Substitutions in an antibody Fv modelled against a ubiquitin-like domain

The target is a ubiquitin-like domain-containing protein from Saccharomycetales, or possibly one domain of it: MQLNLKSLTGANIKIEVEPKDTPADIKEMVQQKEGIPPEQQKLIWDGKQMDDNKTIEEYKISAGATLHLVLALRGGC

The starting Fv has these heavy-chain and light-chain sequences: VH: EVKLVESGGGLVQPGGSLSLSCAASGFKMRFAIMTWVRQPPGKALEWLALIDSKEDGETTEYSASVKGRFTISRDNSQSILYLQMNALRAEDSATYYCTRLREKNKFIEYWGQGTTLTVSS VL: DIQMTQSPASLSVSVGETVTITCRATKNIGSDLAWYQQKQGRSPQLLVYAADRLADGVPSRFSGSGSGTQFSLRINSLQSEDFGNYYCQHTLTPPYTFGGGTKLEIK

Folding the sequences together gives this model.
Amino acid sequence: MQLNLKSLTGANIKIEVEPKDTPADIKEMVQQKEGIPPEQQKLIWDGKQMDDNKTIEEYKISAGATLHLVLALRGGC
Amino acid sequence: EVKLVESGGGLVQPGGSLSLSCAASGFKMRFAIMTWVRQPPGKALEWLALIDSKEDGETTEYSASVKGRFTISRDNSQSILYLQMNALRAEDSATYYCTRLREKNKFIEYWGQGTTLTVSS
Amino acid sequence: DIQMTQSPASLSVSVGETVTITCRATKNIGSDLAWYQQKQGRSPQLLVYAADRLADGVPSRFSGSGSGTQFSLRINSLQSEDFGNYYCQHTLTPPYTFGGGTKLEIK
């Protein structure tokens, strides 16, 4: 299913995910596309930071949904 | 840690066929752009084939030297990249490398250790 | 297809010298060029991407330059571990062809 990532800089990145994918998998896809290391990425869904250990299906995210990508300064602040 | 391990090389007669495998770990295969590169003994690197990410349709590209004879494919669930080689010739004798590209800038980020094919009569 | 012409084919030099290897494309490839180092008996490894960006862990004595059709790899103060083969590769559009290589030998 296709999701949208929207960054604070205004970029809109389309990604293809599977139900058993995790936020860690999405961060790897962003690294491939944009060069941003996963440790500098935070994914936000429904106003909350996503848990890297939960799958997309566990969050009940449907096709066409928008996740928010926020860059974490200094690795984990 | 990303790891690429090729296997399936060996000795084959001209006109024969052989399938190479590349076992990948440390990443999800469906996200990756994967290629095969070969190097004949004592000679330059030669780019052979590419398979795109699943998101980009897993489209394939081939060098003119192997198009129609070689087929790149993969099993995303088992994380294995393949190269099916048909109608082998003496000039196909080489070490074959499995590689992963970085999508941004398309450079080869990771190389396997290689597997050697010898085609001799 | 875009062809890459690399020169010199071989170079015999001493430790501490500075060397420059060149690569020419038959078509404008912008900055879509990578350099790889291959030591004898080993797989190639990335040195430079996007013409002038060093890969992680590559010593600063290596530098890439150029754009369009002409590119260079420079090695300042050559070290004993730098001997081996060097390859350029364009990354504009498939096929991503390599240069013919440069063998760097101890004088």

The site covers a helical stretch of the target from D25 to E34, the strand from K14 to V17, and nearby loop residues including E18 and D21. Initially, heavy-chain K28, R30, K54 and R100 face its acidic side chains, heavy-chain F31 and E55 lie against the helix and strand respectively, and heavy-chain residues 102 to 104 meet the end of the helix.

All structures and effects on binding are a prediction model's estimates, presumably reasonable but never measured. Residues are numbered sequentially along each chain, and each round is compared with the parent sequence, the best design up to that point.

1. Heavy-chain K54H is predicted to impair binding. The lysine forms a salt bridge with target E18, which a shorter, mostly neutral histidine is unlikely to keep. The variant cannot be placed reliably, however, so its contacts are unknown.

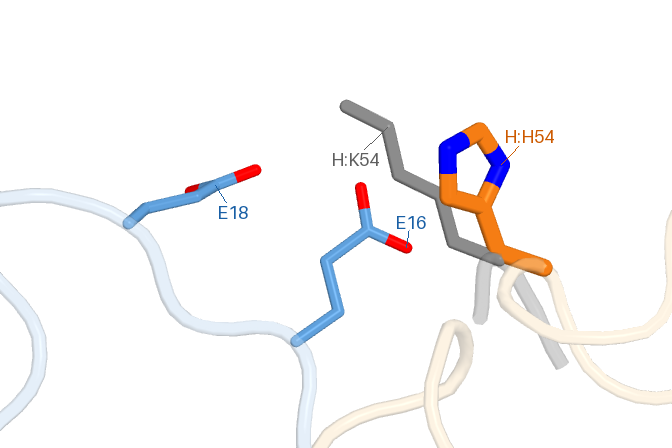
Heavy-chain K54H is shown with target E16 and E18, with the old side chain gray, the new one orange and target residues blue. The close-ups each come from a single predicted structure, whose polar contacts are dashed; only those that persist from model to model count as bonds in the text.

2. With heavy-chain K28D and E103Q, predicted affinity is lower. K28 pairs with target D21 and D25, so aspartate may be repelled there, while glutamine cannot keep the salt bridge from E103 to target K33. The pose is uncertain and the two effects cannot be separated.

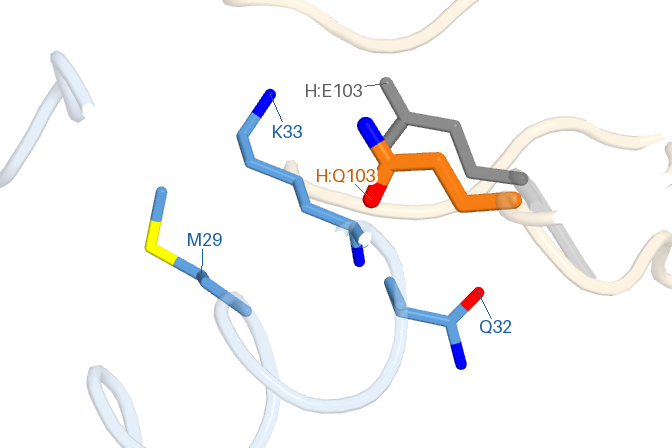
Heavy-chain E103Q, overlaid on the parent pose, is shown with target M29, Q32 and K33.

3. Heavy-chain K54P and K104R leave predicted affinity about the same, and the parent sequence is retained. Proline gives up the charge facing target E18, whereas arginine preserves the long, basic side chain lying against target K33 and E34. The effects might offset each other, but no dependable pose confirms this.

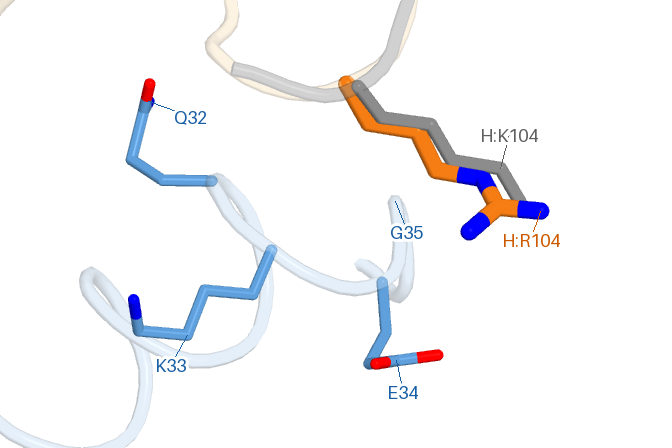
Heavy-chain K104R is shown with target Q32, K33, E34 and G35.

4. Heavy-chain R100L, L101R, R102E and K104L are together expected to hurt. In the parent, R100 pairs with target E28, while L101, R102 and K104 touch the helix from Q31 to E34. The loop's loss of positive charge may contribute, although the variant's placement is unresolved.

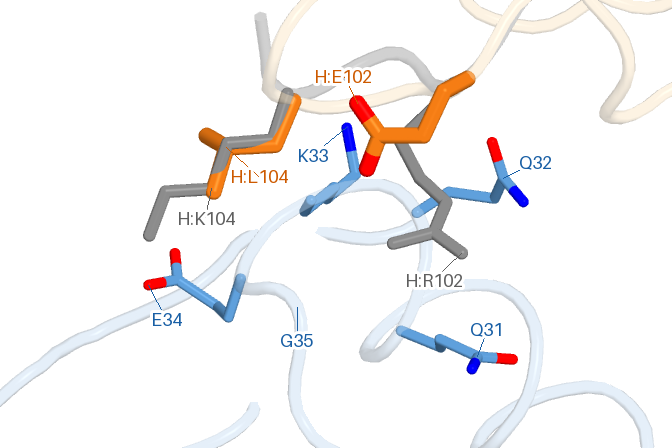
Heavy-chain K104L and R102E, overlaid on the parent pose, are shown with target Q31 to G35.

5. Heavy-chain E109A lowers predicted affinity. The glutamate only grazes target Q32, and the variant has no trustworthy pose, so the contacts offer little explanation.

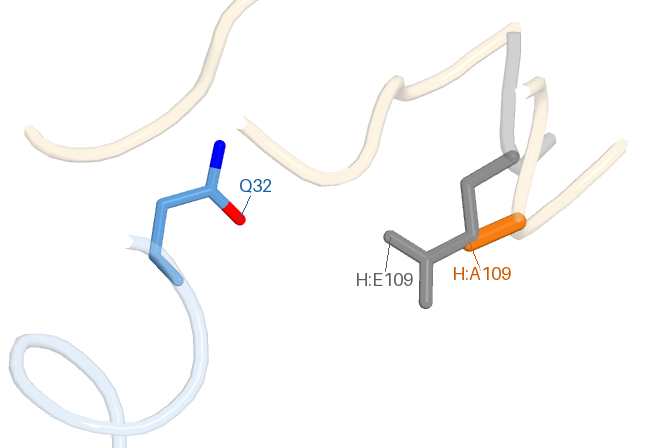
Heavy-chain E109A is shown with target Q32.

6. Heavy-chain F107Y is predicted to impair binding. F107 makes no consistent contact with the target, and the variant's position is uncertain. The added hydroxyl might disturb CDR-H3 itself, but this is conjecture.

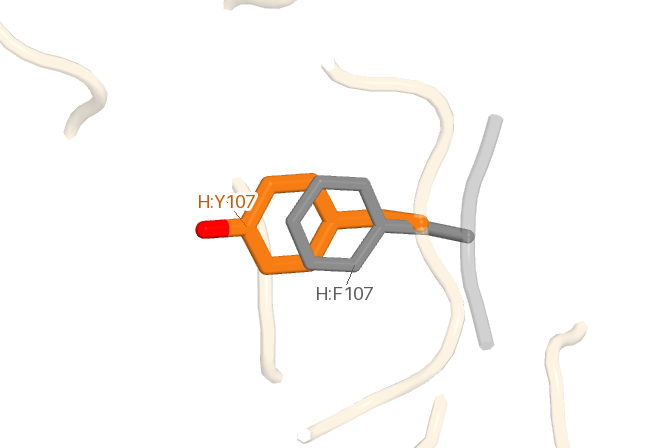
Heavy-chain F107Y is shown, with no target residue close enough to draw.

7. Heavy-chain F31R is predicted to improve binding greatly, and the variant becomes the parent sequence. Phenylalanine rests against target D25, E28 and M29; arginine keeps the M29 contact and forms a salt bridge with target D21. Nearby, heavy-chain K28 loses target D25 and heavy-chain R30 loses D21, while heavy-chain E109 gains a hydrogen bond to target Q32. This acidic patch may accommodate an aromatic ring poorly while still favoring nonpolar contact with the methionine.

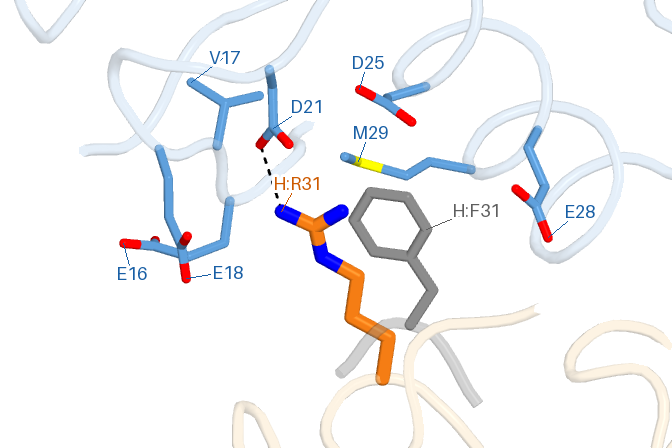
Heavy-chain F31R is shown with target residues including D21, D25, E28 and M29.

8. Predicted affinity is lower with heavy-chain E103T and light-chain D56E. Threonine keeps the backbone hydrogen bond to target Q32 and adds further hydrogen bonding there, but loses target K33. Light-chain residue 56, previously without steady contact, now pairs with target R74 but approaches the like-charged E39. Heavy-chain K104 also gains a hydrogen bond to the target's E34 backbone. Either substitution could be responsible for the decline.

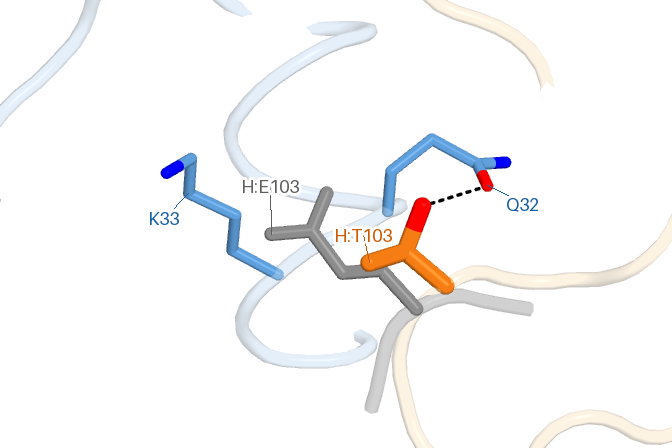
Heavy-chain E103T is shown with target Q32 and K33.

9. Heavy-chain L101I and E103D are expected to hurt severely. L101 only brushes target Q32, whereas E103 engages both Q32 and K33. Aspartate may be too short, or the branched isoleucine may distort the loop; no reliable pose distinguishes these possibilities.

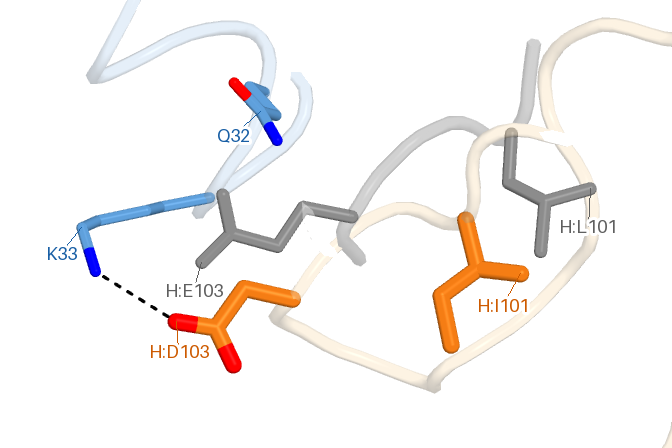
Heavy-chain E103D and L101I are shown with target Q32 and K33.

10. With heavy-chain F27L, R31H, R100K and E103D, predicted affinity is far lower. F27 has no steady target contact, but the others form salt bridges with target D21, E28 and K33, respectively. Each of those side chains is shortened, which may put its partner out of reach, though the new arrangement is undetermined.

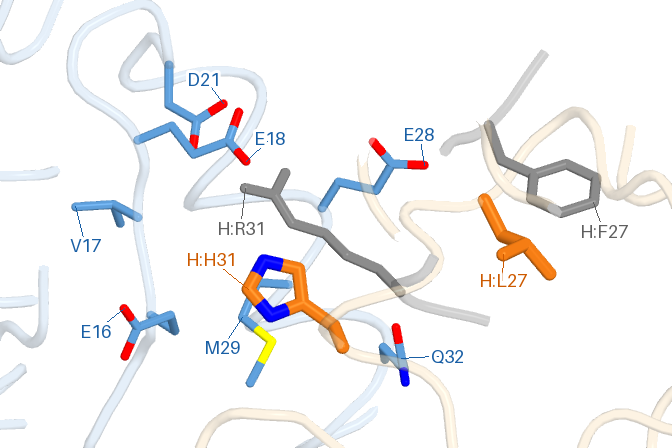
Heavy-chain R31H and F27L are shown with target residues including D21, E28 and M29.

11. Heavy-chain E109H is predicted to impair binding. Histidine preserves the hydrogen bond to target Q32 and adds contact with Q31. Meanwhile heavy-chain R100 comes against Q32 and heavy-chain R102 loses Q31, so the ring may displace a more useful contact.

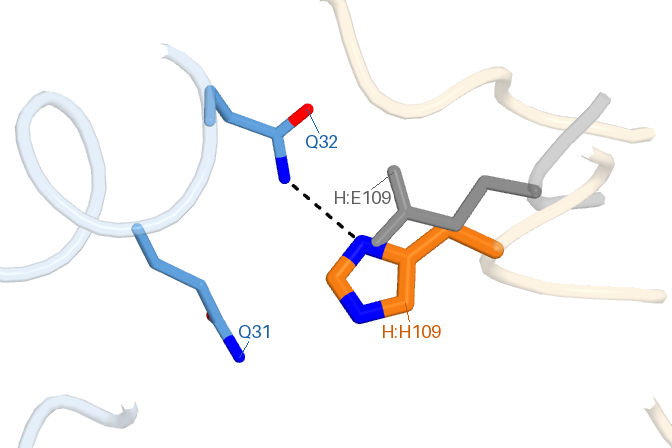
Heavy-chain E109H is shown with target Q31 and Q32.

12. Heavy-chain R100L alone makes predicted affinity much lower. Leucine cannot reproduce the arginine's salt bridge with target E28, and the Fv no longer settles into a clear pose. This charge pair is probably an anchor of the interface.

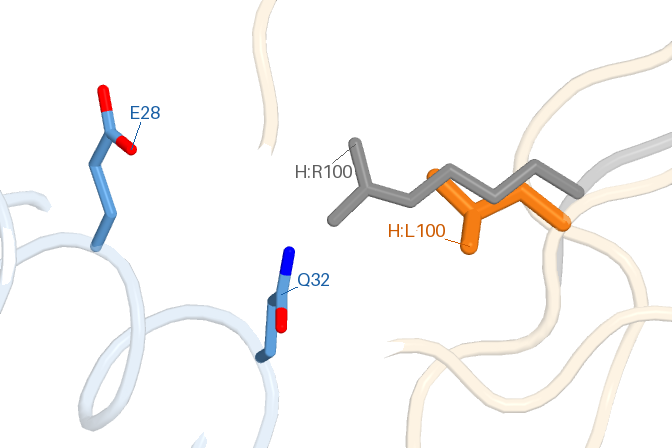
Heavy-chain R100L is shown with target E28 and Q32.

13. Heavy-chain K104Q is expected to hurt. Like lysine, glutamine makes a backbone-to-backbone hydrogen bond with target Q32 and lies against K33 and E34. The unchanged contacts do not explain the result, though a positive charge may be favored near target E34 and the helix's partially negative C-terminal end.

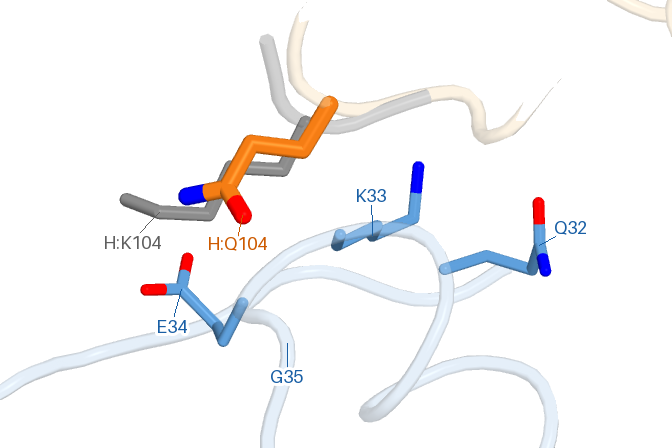
Heavy-chain K104Q is shown with target Q32, K33, E34 and G35.

14. Heavy-chain K28R, R100N, L101Y and E109Q are predicted to impair binding sharply. In the parent, K28 and R100 pair with target D21 and E28, and L101 and E109 meet target Q32. Losing R100 could suffice, as in round 12, but the pose is unclear and the other changes cannot be judged individually.

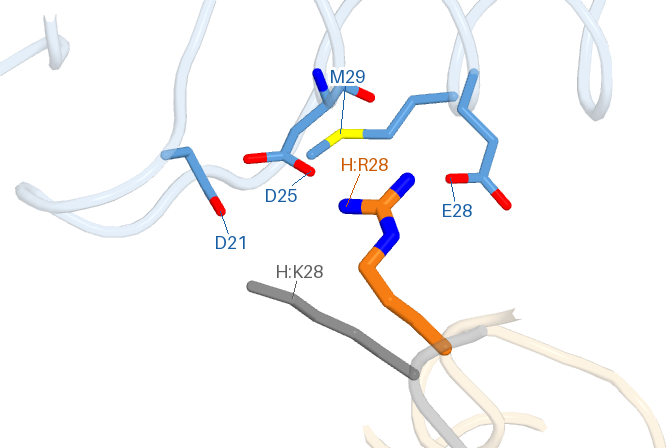
Heavy-chain K28R, overlaid on the parent pose, is shown with target D21, D25, E28 and M29.

15. Heavy-chain R31I and E55Q are expected to help, and both enter the parent sequence. Isoleucine gives up the salt bridge to target D21 and rests against E28 and M29, while heavy-chain K28 regains target D25 and heavy-chain R30 regains D21. Q55 exchanges a salt bridge with target K33 for hydrogen bonds to the backbone of target K14 and E16, and contacts I15 and E16. Unlike a carboxylate, an amide can donate as well as accept hydrogen bonds, which suits an exposed strand edge. Neither substitution can be credited alone.

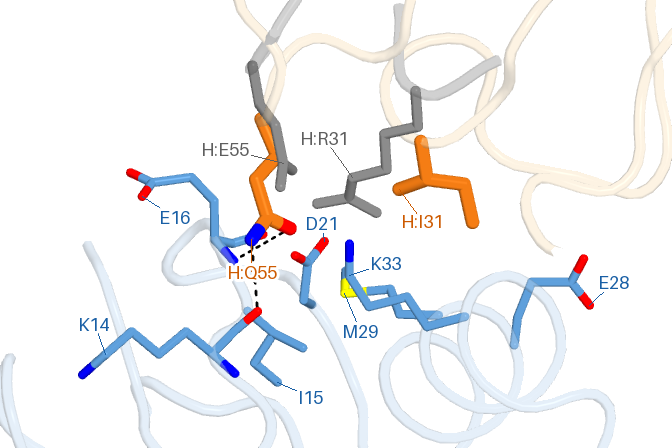
Heavy-chain R31I and E55Q are shown with target residues including K14, E16, D21, M29 and K33.

16. Predicted affinity is far lower with heavy-chain K28D, R30N, I31L and L101F. K28 and R30 form salt bridges across target E18, D21 and D25, so removing both charges and introducing an acid is a plausible cause. Without a credible pose, the effects of replacing I31, against target E28 and M29, and L101, beside target Q32, remain unknown.

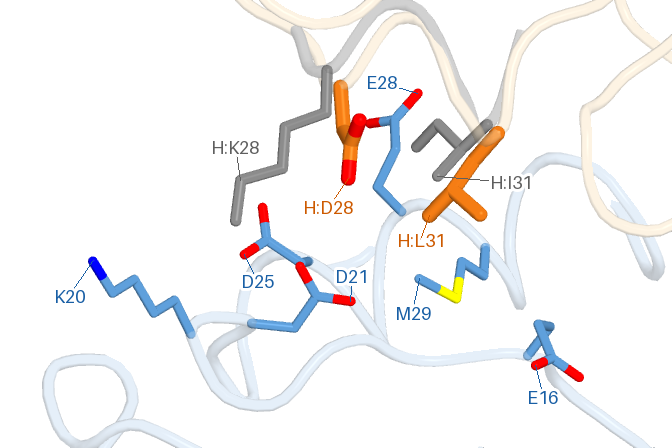
Heavy-chain I31L and K28D, overlaid on the parent pose, are shown with target residues including D21, D25, E28 and M29.

17. Heavy-chain L101Q and E103Q, with light-chain D52S and A55G, are predicted to improve binding and are carried forward. Q101 still only skims target Q32, and Q103 keeps its backbone hydrogen bond and packing with Q32 but loses the salt bridge to target K33. Neither light-chain position makes steady contact before or after. No new contact explains the gain, although removing acids may reduce repulsion from this acidic site. The result also points to K28D as the likelier liability in round 2.

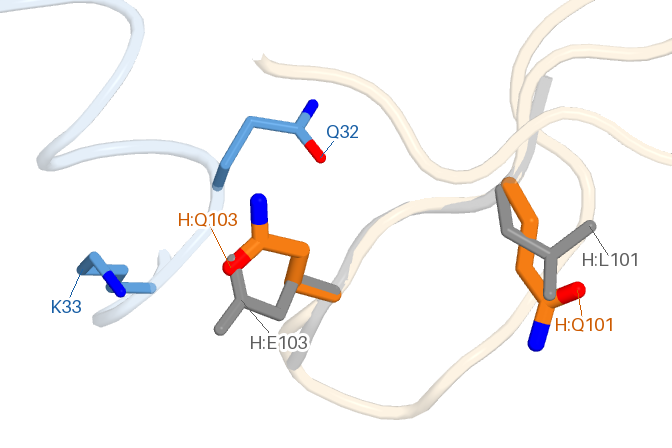
Heavy-chain E103Q and L101Q are shown with target Q32 and K33.

18. Heavy-chain R102H is expected to hurt substantially. Arginine lies against target Q31 and Q32, and histidine probably lacks the reach or charge to replace it, though the variant cannot be positioned with confidence.

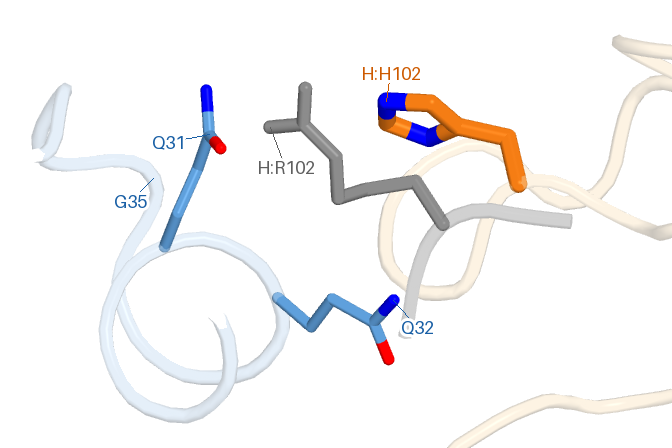
Heavy-chain R102H is shown with target Q31, Q32 and G35.

The best design overall comes from round 17: VH: EVKLVESGGGLVQPGGSLSLSCAASGFKMRIAIMTWVRQPPGKALEWLALIDSKQDGETTEYSASVKGRFTISRDNSQSILYLQMNALRAEDSATYYCTRQRQKNKFIEYWGQGTTLTVSS VL: DIQMTQSPASLSVSVGETVTITCRATKNIGSDLAWYQQKQGRSPQLLVYAASRLGDGVPSRFSGSGSGTQFSLRINSLQSEDFGNYYCQHTLTPPYTFGGGTKLEIK

It carries heavy-chain F31I, E55Q, L101Q and E103Q and light-chain D52S and A55G. Its predicted affinity is far higher than at the start, and its interface is modelled with moderate confidence.

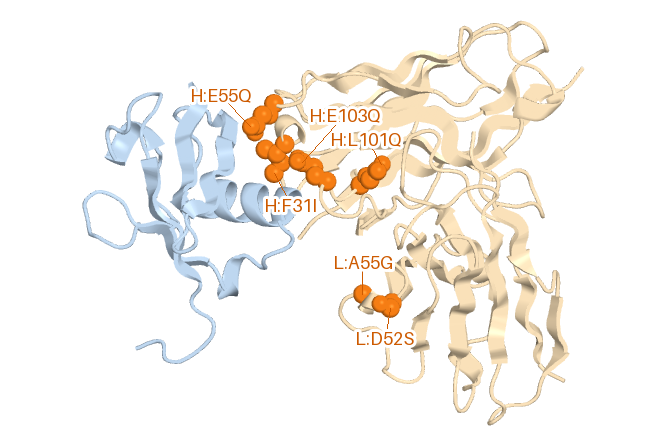
The final complex is shown with the target pale blue, the Fv pale orange and side chains that differ from the start as orange spheres.

The predictions favor a heavy chain that presents long, basic side chains to this target. Single substitutions give the strongest support to heavy-chain R100, opposite target E28, and R102, against target Q31 and Q32. Heavy-chain K28, R30 and K54 cover target E18, D21 and D25, and heavy-chain position 104 appears to prefer a positive charge near target E34.

At heavy-chain position 31, the favored designs meet target M29 with arginine or isoleucine in place of phenylalanine. The best design has neutral amides at heavy-chain positions 55 and 103, facing the target's strand backbone and Q32, so salt bridges to target K33 seem dispensable. The predictions also favor keeping heavy-chain F107 and E109, and they disfavor aspartate at heavy-chain positions 28 and 103, although it appears only alongside other substitutions. Above all, they weigh against short or nonpolar replacements for the CDR-H3 arginines.